Designing a minibinder against a putative Halomonas enzyme

The binder covers a surface of strands, loops and a little helix on the putative glutathione-dependent formaldehyde-activating enzyme from Halomonas elongata. Nonpolar and charged side chains share this patch, along with both ends of the target chain. The binder is a helical protein of 94 residues. All structures and outcomes here are computed predictions, and nothing has been measured.

Target sequence: MLLEGSCHCGAVRFRVVSPHPYPFNRCYCSICRKTAGGGGYAINLSGDADTLVVHGAEHTSIYQAEIDGLTSPGERHFCSRCASALWVFDPRWPELVHPFASAIDSDLPRPPERVHLMLENKPDWVEIESREQDRCFAGYPDESIAEWHARLGLEEG

Starting binder: SERLRRLRERLRRLAHRLFAALDRVADIDHPEAKRRFDRLVRIYIQIKETVRRAEGSMGDPEAFERYLARIERLLDEFERRLDAFERLVERVLQ

Predicted complex (target, then binder):
Amino acid sequence: MLLEGSCHCGAVRFRVVSPHPYPFNRCYCSICRKTAGGGGYAINLSGDADTLVVHGAEHTSIYQAEIDGLTSPGERHFCSRCASALWVFDPRWPELVHPFASAIDSDLPRPPERVHLMLENKPDWVEIESREQDRCFAGYPDESIAEWHARLGLEEG
Amino acid sequence: SERLRRLRERLRRLAHRLFAALDRVADIDHPEAKRRFDRLVRIYIQIKETVRRAEGSMGDPEAFERYLARIERLLDEFERRLDAFERLVERVLQ
């Protein structure tokens, strides 16, 4: 599936191919909560980094979290004009890019189940809207984005 | 694995052509161009998956050769469909 995304102000537009387009995972970690600015979580998609095309790249900026004085290699790309969170690129997995579902303008398929992760970092005021089929993890889940799609037969290709 | 590296490089070149052609018609509502592009995207994904399986099969020479042959067939189909898509893009822009 071709994913098409943008920032709110329109200065940055992007496209990326994803075999895994279902927006199923909700990460409640403090980095996602603070950098996404939403309702206490972010949803990361998985895309093929070799297919990423960016228009307005001069209007993007990168944030790398610092953990115990060390800079994490994960790059959070956002619009320098409107602060919209756009994608994560981690050079440890150079074939992947992780757009935020919030940045996608094209239609996304509805996940039949969701995963709620990093709940140990969720503040009390953030409420989880979980359903019976949803899965919840205090830390990292037991499946990658690719494994989740493969298990449910939802891979696109 | 020199052969696999050459096949990955061919895919990279063909993918750059595909997205360059898309950029030329990105703001035009053309259902046939969209349908052909979507087909090329599916073939691209199939090639990338087959490359991943080839990388995971290097301890099995027979499986590895079967994956390489499939990658070549998929790349040949991708290129034929890409040539046709690029011709359609030229017609749309006239």

On the binder's first helix, F19 rests against target V17, T51 and V53, while L22 and D23 meet target R15. The second helix contributes F37, V41, Y44, I45, Q46 and K48. Each round makes substitutions in the baseline, the best design so far, and the variant replaces it only if it ranks higher. Substitutions always refer to the binder.

Round 1. K48L and E55R both alter the second helix. Binder K48 forms salt bridges with target D48 and D50, while E55 has no steady partner. Predicted binding is weaker, and the starting design remains the baseline. The variant cannot be placed on the target with confidence. Leaving two acidic side chains without their positive partner is a plausible cost, although E55R may contribute.

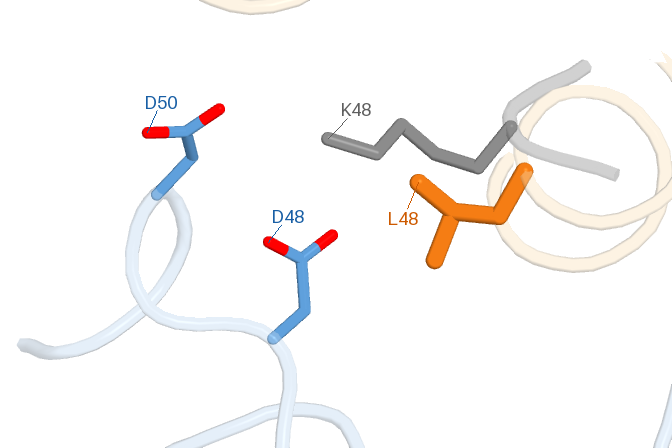
Binder K48L beside target D48 and D50, with the old side chain in gray, the new one in orange and target residues in blue. In every panel, a dashed line is a polar contact in that particular model; the text follows the consensus of the predictions, so the two can differ.

Round 2. D27Y changes a loop residue with no regular target contact, and V41T changes a second-helix valine lying against target M1 and V17. The variant ranks far lower and is dropped. Its position on the target is uncertain. Threonine resembles valine in shape but would bring a hydroxyl into a nonpolar contact, and a bulky tyrosine might also disturb the loop.

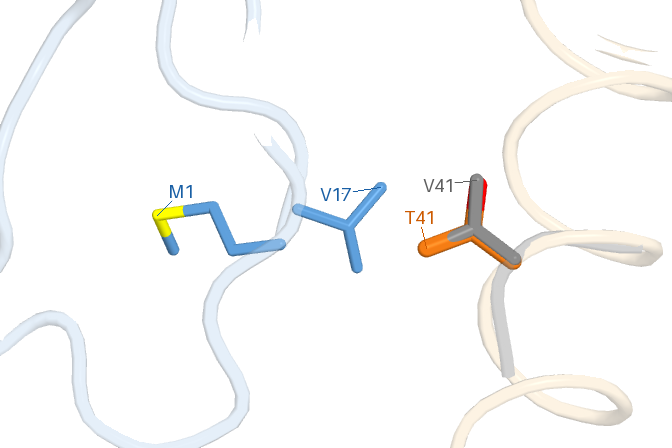
Binder V41T with target M1 and V17.

Round 3. R42S shortens a second-helix arginine that only grazes target G157, and K48L replaces the lysine paired with target D48 and D50. This design is predicted to bind much more weakly, so neither substitution is kept. No reliable pose emerges. Losing two positive charges may suit this acidic part of the target poorly when nothing replaces them.

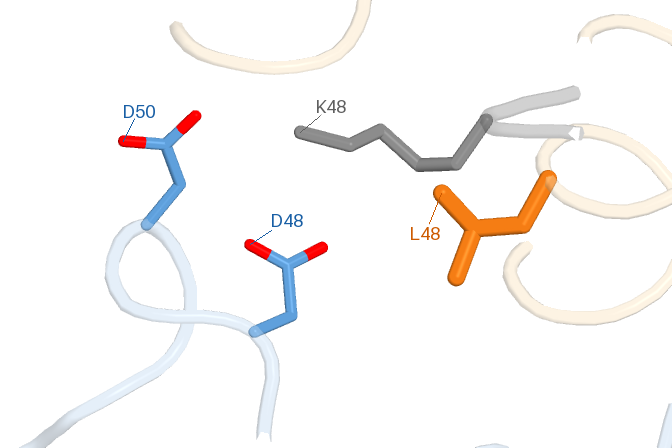
Binder K48L with target D48 and D50.

Round 4. D23Y replaces the aspartate that pairs with target R15. Y44V replaces a tyrosine that hydrogen-bonds to target D48 and lies against both D48 and T51. Predicted binding is greatly reduced, and the baseline stands. The new contacts cannot be read with confidence, but tyrosine cannot supply the aspartate's charge, and valine has neither the reach nor the hydroxyl of Y44. Either loss could matter.

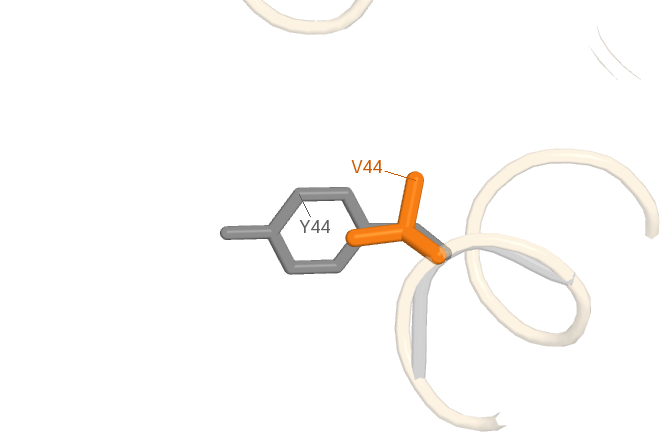
Binder Y44V, with the old binder superimposed on the new pose and no target residue near enough to draw.

Round 5. I45L and K48R each preserve the class of side chain. Binder I45 touches target V17, P19, E156 and G157, and K48 bridges to target D48 and D50. Together they are predicted to impair binding severely and are discarded. With no dependable pose, the cause stays open. Even conservative substitutions change branching and reach, which may matter when two fall on neighboring turns of a helix.

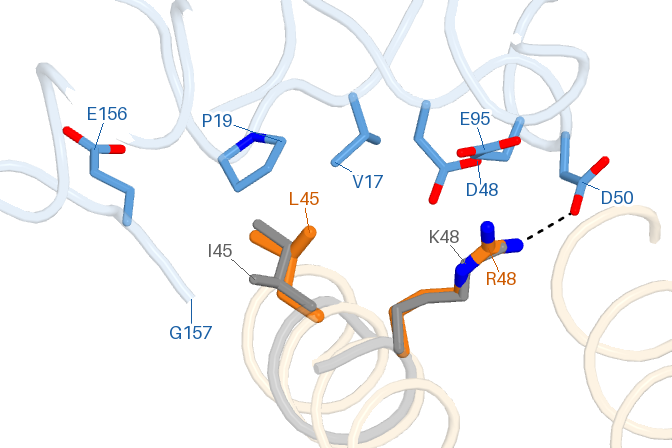
Binder I45L and K48R among target V17, P19, D48, D50, E95, E156 and G157.

Round 6. D23S alters the salt-bridge partner of target R15, and E90R reverses a third-helix charge with no steady target contact. The design ranks far lower, leaving the start in place. Its docking is again uncertain. Both variants that remove D23 fare badly, which suggests that its charge is useful, though each carries another substitution.

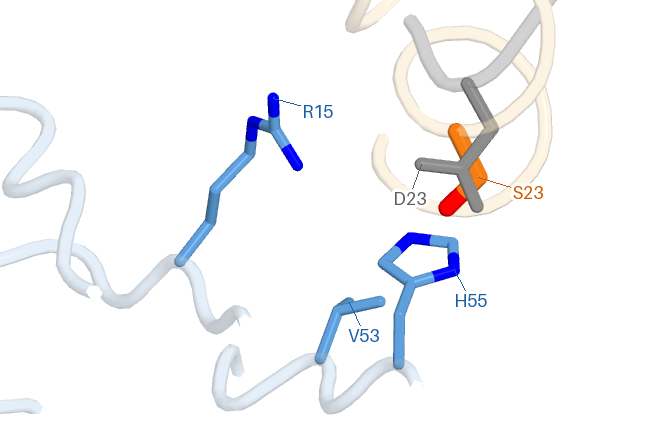
Binder D23S near target R15, V53 and H55.

Round 7. L11K puts a lysine at a first-helix position with no settled target contact, while K48L removes the lysine bridging to target D48 and D50. Predicted binding is much stronger, and both substitutions enter the baseline. Binder K11 takes over the two salt bridges, and L48 lies against target P19 and D48. Elsewhere, binder R12 meets target D50 and binder R52 pairs with target E155, although binder E49 now sits close to that same negative charge. Comparison with rounds 1 and 3 suggests that leucine suits position 48 once another residue serves the aspartates. A charge can be delivered from a different helix, freeing its old position for nonpolar contact.

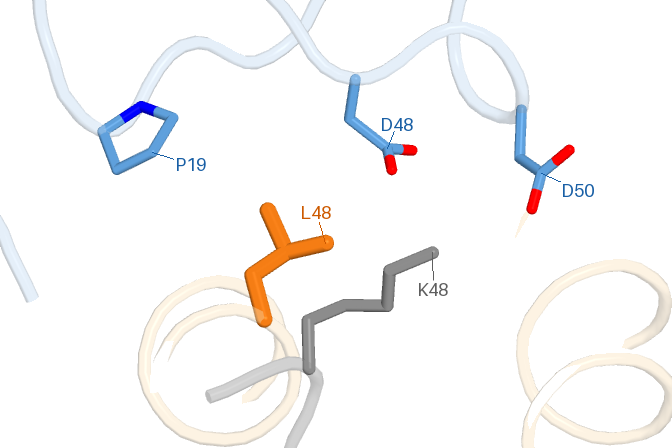
Binder K48L with target P19, D48 and D50.

Round 8. L22D replaces a leucine that now only brushes target R15, and E49A replaces the second-helix glutamate near target E155. The variant is predicted to bind more tightly and becomes the baseline. Binder D22 forms a salt bridge with target R15. Binder A49 touches target G157, whose backbone gains a hydrogen bond from binder R53, while binder I45 loses target P19 and G157. Adding an attraction and removing a repulsion could both help, and their shares cannot be separated.

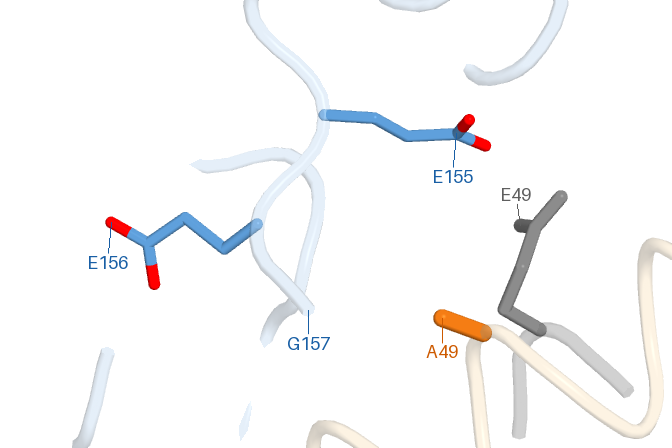
Binder E49A beside target E155, E156 and G157.

Round 9. R8I and R52S replace two salt-bridging arginines, R8 on the first helix paired with target E95, and R52 on the second paired with target E155 and touching A146. Predicted binding is reduced, so both arginines stay. Binder I8 finds no steady partner, and S52 scarcely reaches target E155. The lost charge pairs are a likely cause, though other contacts shift too, including the loss of binder F37's contact with target L2.

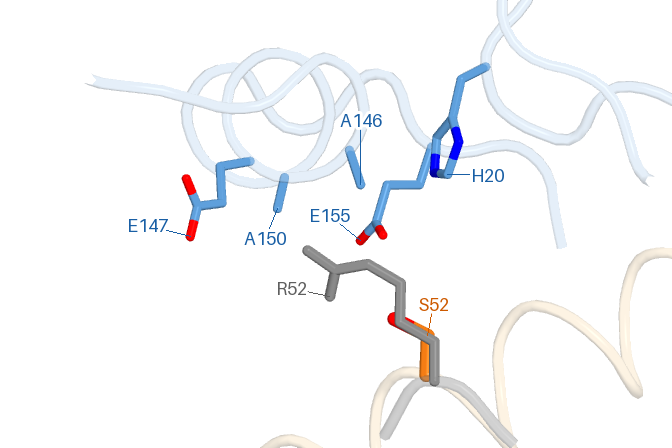
Binder R52S with target H20, A146, E147, A150 and E155.

Round 10. F37S and R42S place two serines on the second helix. Binder F37 rests on target L2, whereas R42 has no lasting contact in this baseline. The pair ranks lower and is set aside. Neither serine holds a target contact, and binder A15 loses target D50. Giving up the nonpolar contact with target L2 may be part of the cost, but an effect of R42S cannot be excluded.

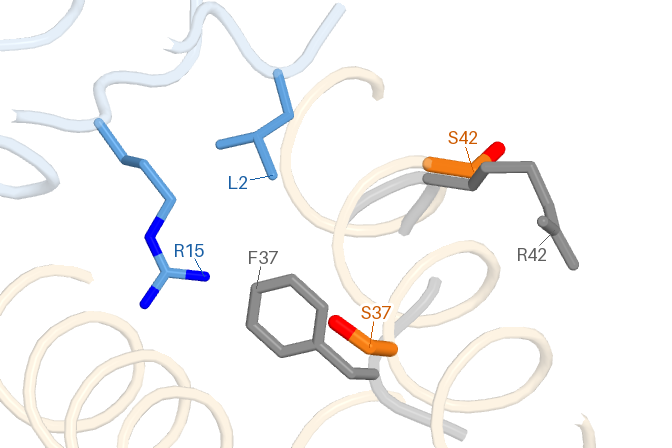
Binder F37S and R42S, shown with target L2 and R15.

Round 11. F19M replaces the ring lying against target L2, V17, T51 and V53, and G56R changes a second-helix glycine with no steady partner. Predicted binding is improved, and both are carried forward. Binder M19 keeps only target T51 and V53, and R56 makes no regular contact. Binder H16, V41 and I45 gain contacts with target D50, V17 and P19, respectively. Flexible methionine may let the helices settle more closely, or replacing glycine may steady the second helix.

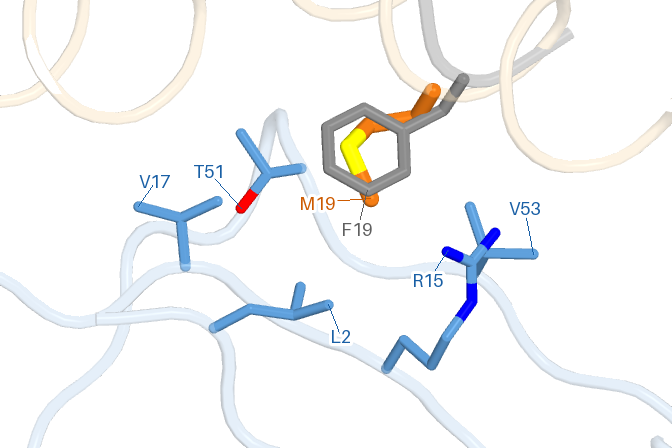
Binder F19M among target L2, R15, V17, T51 and V53.

Round 12. H16R changes a first-helix histidine touching target D50, and R52E reverses the charge paired with target E155. Predicted binding is essentially unchanged, and the baseline is retained. Binder R16 forms a salt bridge with target D50, while E52 faces the like charge of target E155. Binder K11 and R12 also pair with target E95, and binder D23 loses its bridge to target R15. Gains and losses may cancel, so a neutral pair need not mean two neutral substitutions.

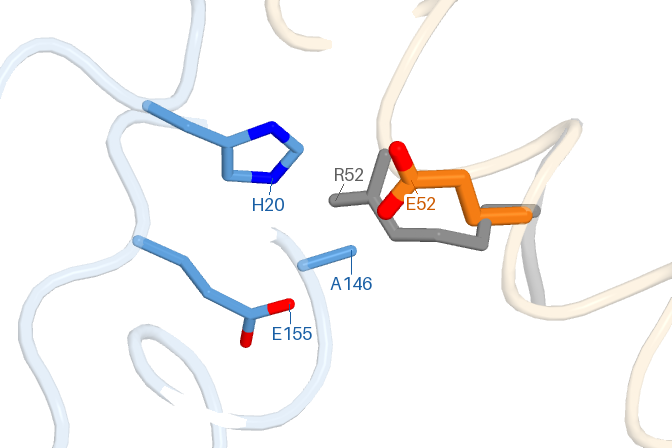
Binder R52E near target H20, A146 and E155.

Round 13. A15V enlarges a first-helix residue touching target D50, and F37V shrinks the one resting on target L2. The variant ranks about level with the baseline and is not adopted. Binder V15 reaches target T51 as well as D50, whereas V37 only skims target L2, and binder K11 loses its bridge to target D48. Extra contact at position 15 may offset the losses, or valine may simply be adequate at position 37.

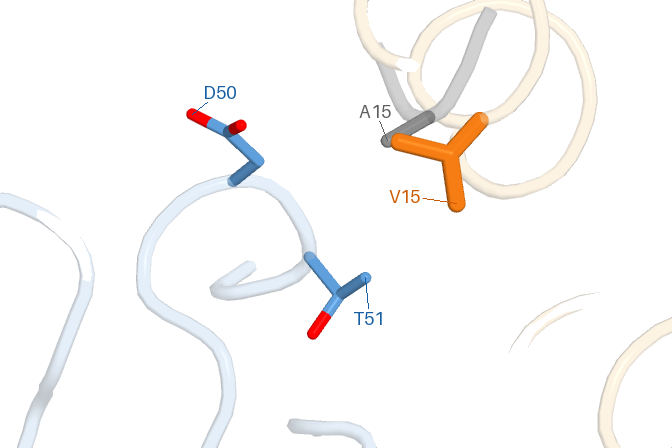
Binder A15V with target D50 and T51.

Round 14. D22A and R52S each replace a salt-bridging residue, the partners of target R15 and E155, respectively. The design is predicted to bind more weakly and is dropped. Binder A22 hardly touches target R15, S52 has no steady contact, and the bridge from binder R8 to target E95 also disappears. Unlike round 12, this round gains no new charge pairs, which may explain the decline.

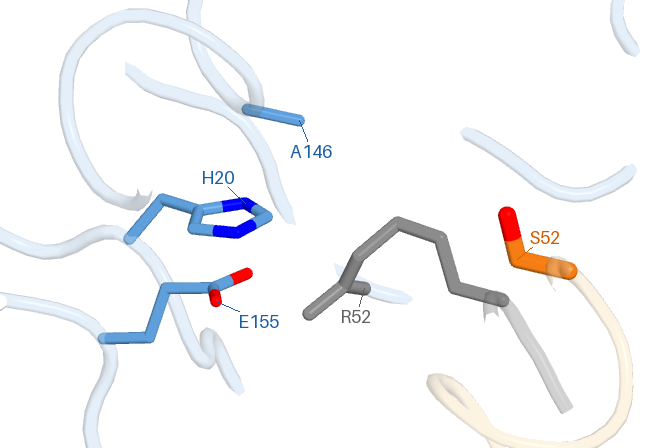
Binder R52S beside target H20, A146 and E155.

Round 15. R12H changes a first-helix arginine lying against target D50, and I45L changes the isoleucine on target V17 and P19. There is little change in predicted binding, so the baseline stays. Binder H12 keeps the contact with target D50 and adds a hydrogen bond, as binder H16 loses its own contact there. Binder L45 retains both partners and reaches target E156. Leucine appears tolerable here, a caution against blaming it alone for round 5.

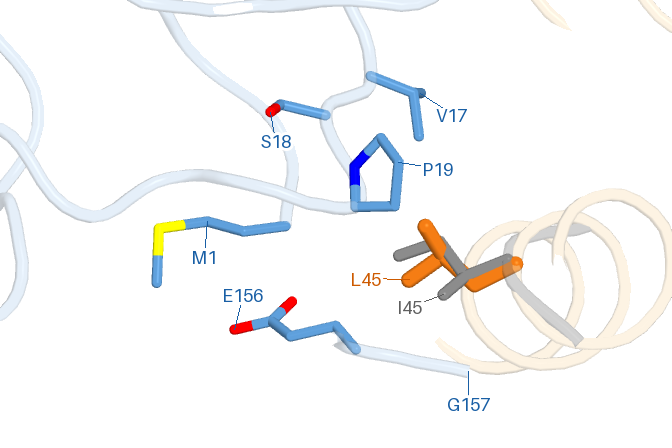
Binder I45L among target M1, V17, S18, P19, E156 and G157.

Round 16. K11L and D22L restore two starting leucines, replacing the lysine paired with target D48 and D50 and the aspartate paired with target R15. Predicted binding is weaker, and the charged residues are retained. Binder L11 has no stable partner, and L22 lies against target L2. That nonpolar contact probably cannot make up for the missing salt bridges, which also include the one from binder R8 to target E95.

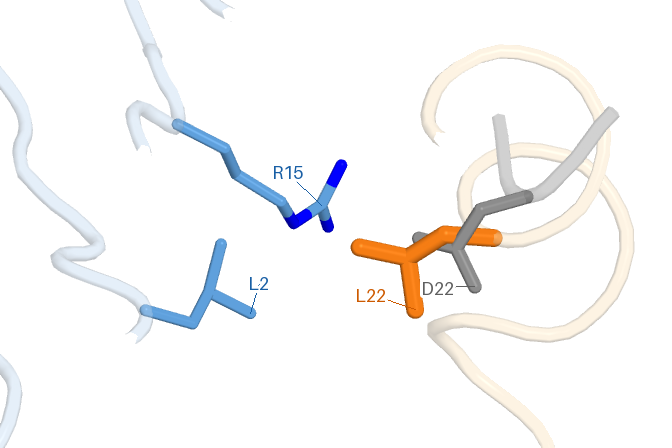
Binder D22L with target L2 and R15.

Round 17. M19F restores the ring where methionine touches target T51 and V53, and D22L again replaces an aspartate paired with target R15. The variant ranks far lower and is discarded. Binder F19 adds target L2 and V17, and L22 rests against target R15. However, neither position 22 nor D23 now forms a salt bridge to that arginine, and binder A15 and H16 lose target D50. The ring may shift the first helix, compounding the loss of charge. A side chain that touches more of the target does not guarantee a better design.

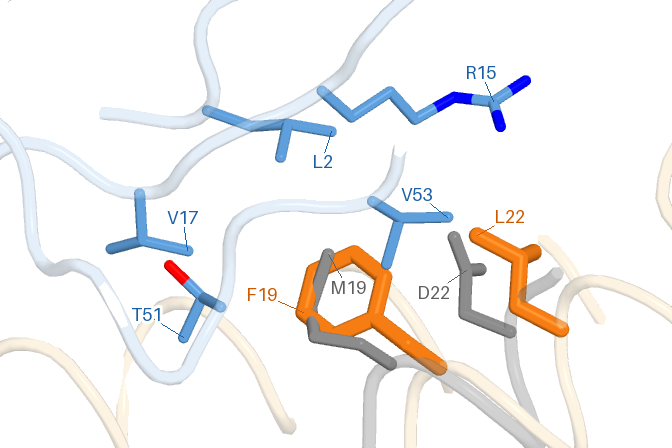
Binder M19F and D22L with target L2, R15, V17, T51 and V53.

Round 18. M19Q puts a polar amide in place of the methionine on target T51 and V53, and F37V trims the ring on target L2. The pair is predicted to impair binding greatly, and the baseline holds. Binder Q19 keeps both contacts and hydrogen-bonds to the backbone of target D50, T51 and L52, while V37 just grazes target L2. Since F37V is tolerated alongside A15V, suspicion falls on the glutamine, without proof. Its hydrogen bonds may not repay the cost of stripping water from the amide.

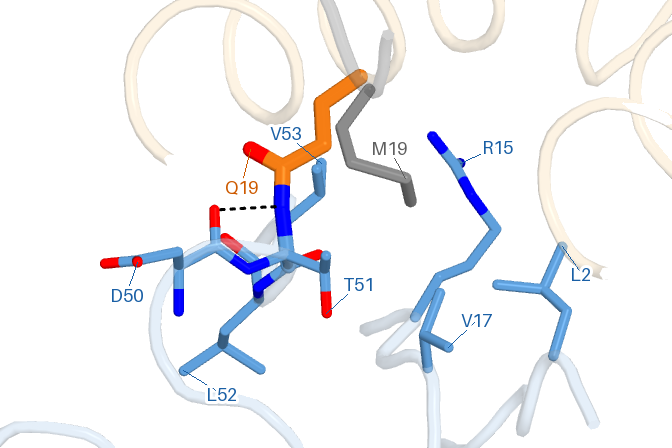
Binder M19Q among target L2, R15, V17, D50, T51, L52 and V53.

Round 19. K11R changes the lysine bridging to target D48 and D50, and M19H changes the methionine on target T51 and V53. Predicted binding is much weaker, and neither substitution is kept. The pose is too uncertain to assign contacts. A rigid, polar histidine may fit poorly where methionine sits, and arginine, though still positive, presents its charge in a different geometry.

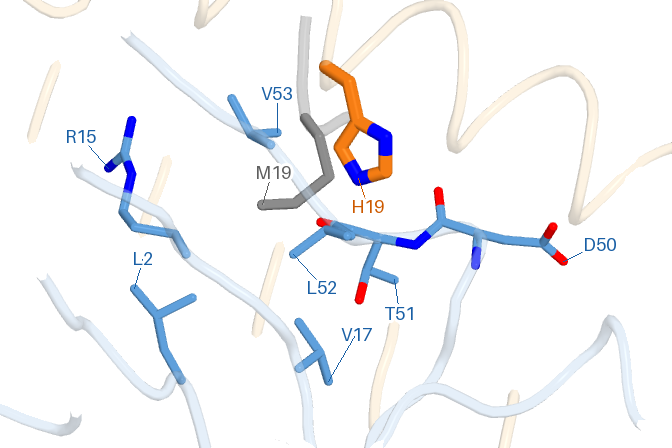
Binder M19H with target L2, R15, V17, D50, T51, L52 and V53.

The best design overall is the baseline set in round 11, carrying L11K, F19M, L22D, K48L, E49A and G56R. It ranks far higher than the start, and its interface is predicted with confidence.

Final binder: SERLRRLRERKRRLAHRLMAADDRVADIDHPEAKRRFDRLVRIYIQILATVRRAERSMGDPEAFERYLARIERLLDEFERRLDAFERLVERVLQ

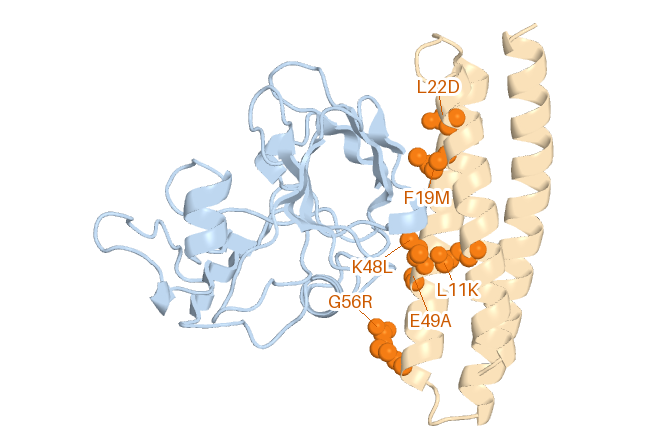
The whole final complex, with the target in pale blue, the binder in pale orange and side chains that differ from the start as orange spheres.

Against this target, the predictions favor a largely nonpolar center flanked by complementary charges. Because the substitutions come in pairs, preferences at single positions remain inferences. The favored arrangement has a lysine at binder position 11 for target D48 and D50, and aspartates at 22 and 23 for target R15, with D23 also hydrogen-bonding to target H55. Arginines at binder positions 8 and 52 meet target E95 and E155, although the latter pairing seems dispensable when other salt bridges form.

In the center, the predictions favor flexible, nonpolar methionine at binder position 19, against target T51 and V53. Hydrophobic side chains at binder positions 37, 41, 45 and 48 cover target L2, V17 and P19, and binder Y44 offers both a ring and a hydrogen bond to target D48. Binder positions 12, 15 and 16, around target D50, appear to allow some variety.

The predictions argue against polar side chains at binder position 19, and more tentatively against phenylalanine there, polar residues at 37 and 41, and a small residue at 44. They also disfavor placing an uncompensated acid near target E155, as binder E49 does, and leaving target R15, D48 or D50 without an oppositely charged partner.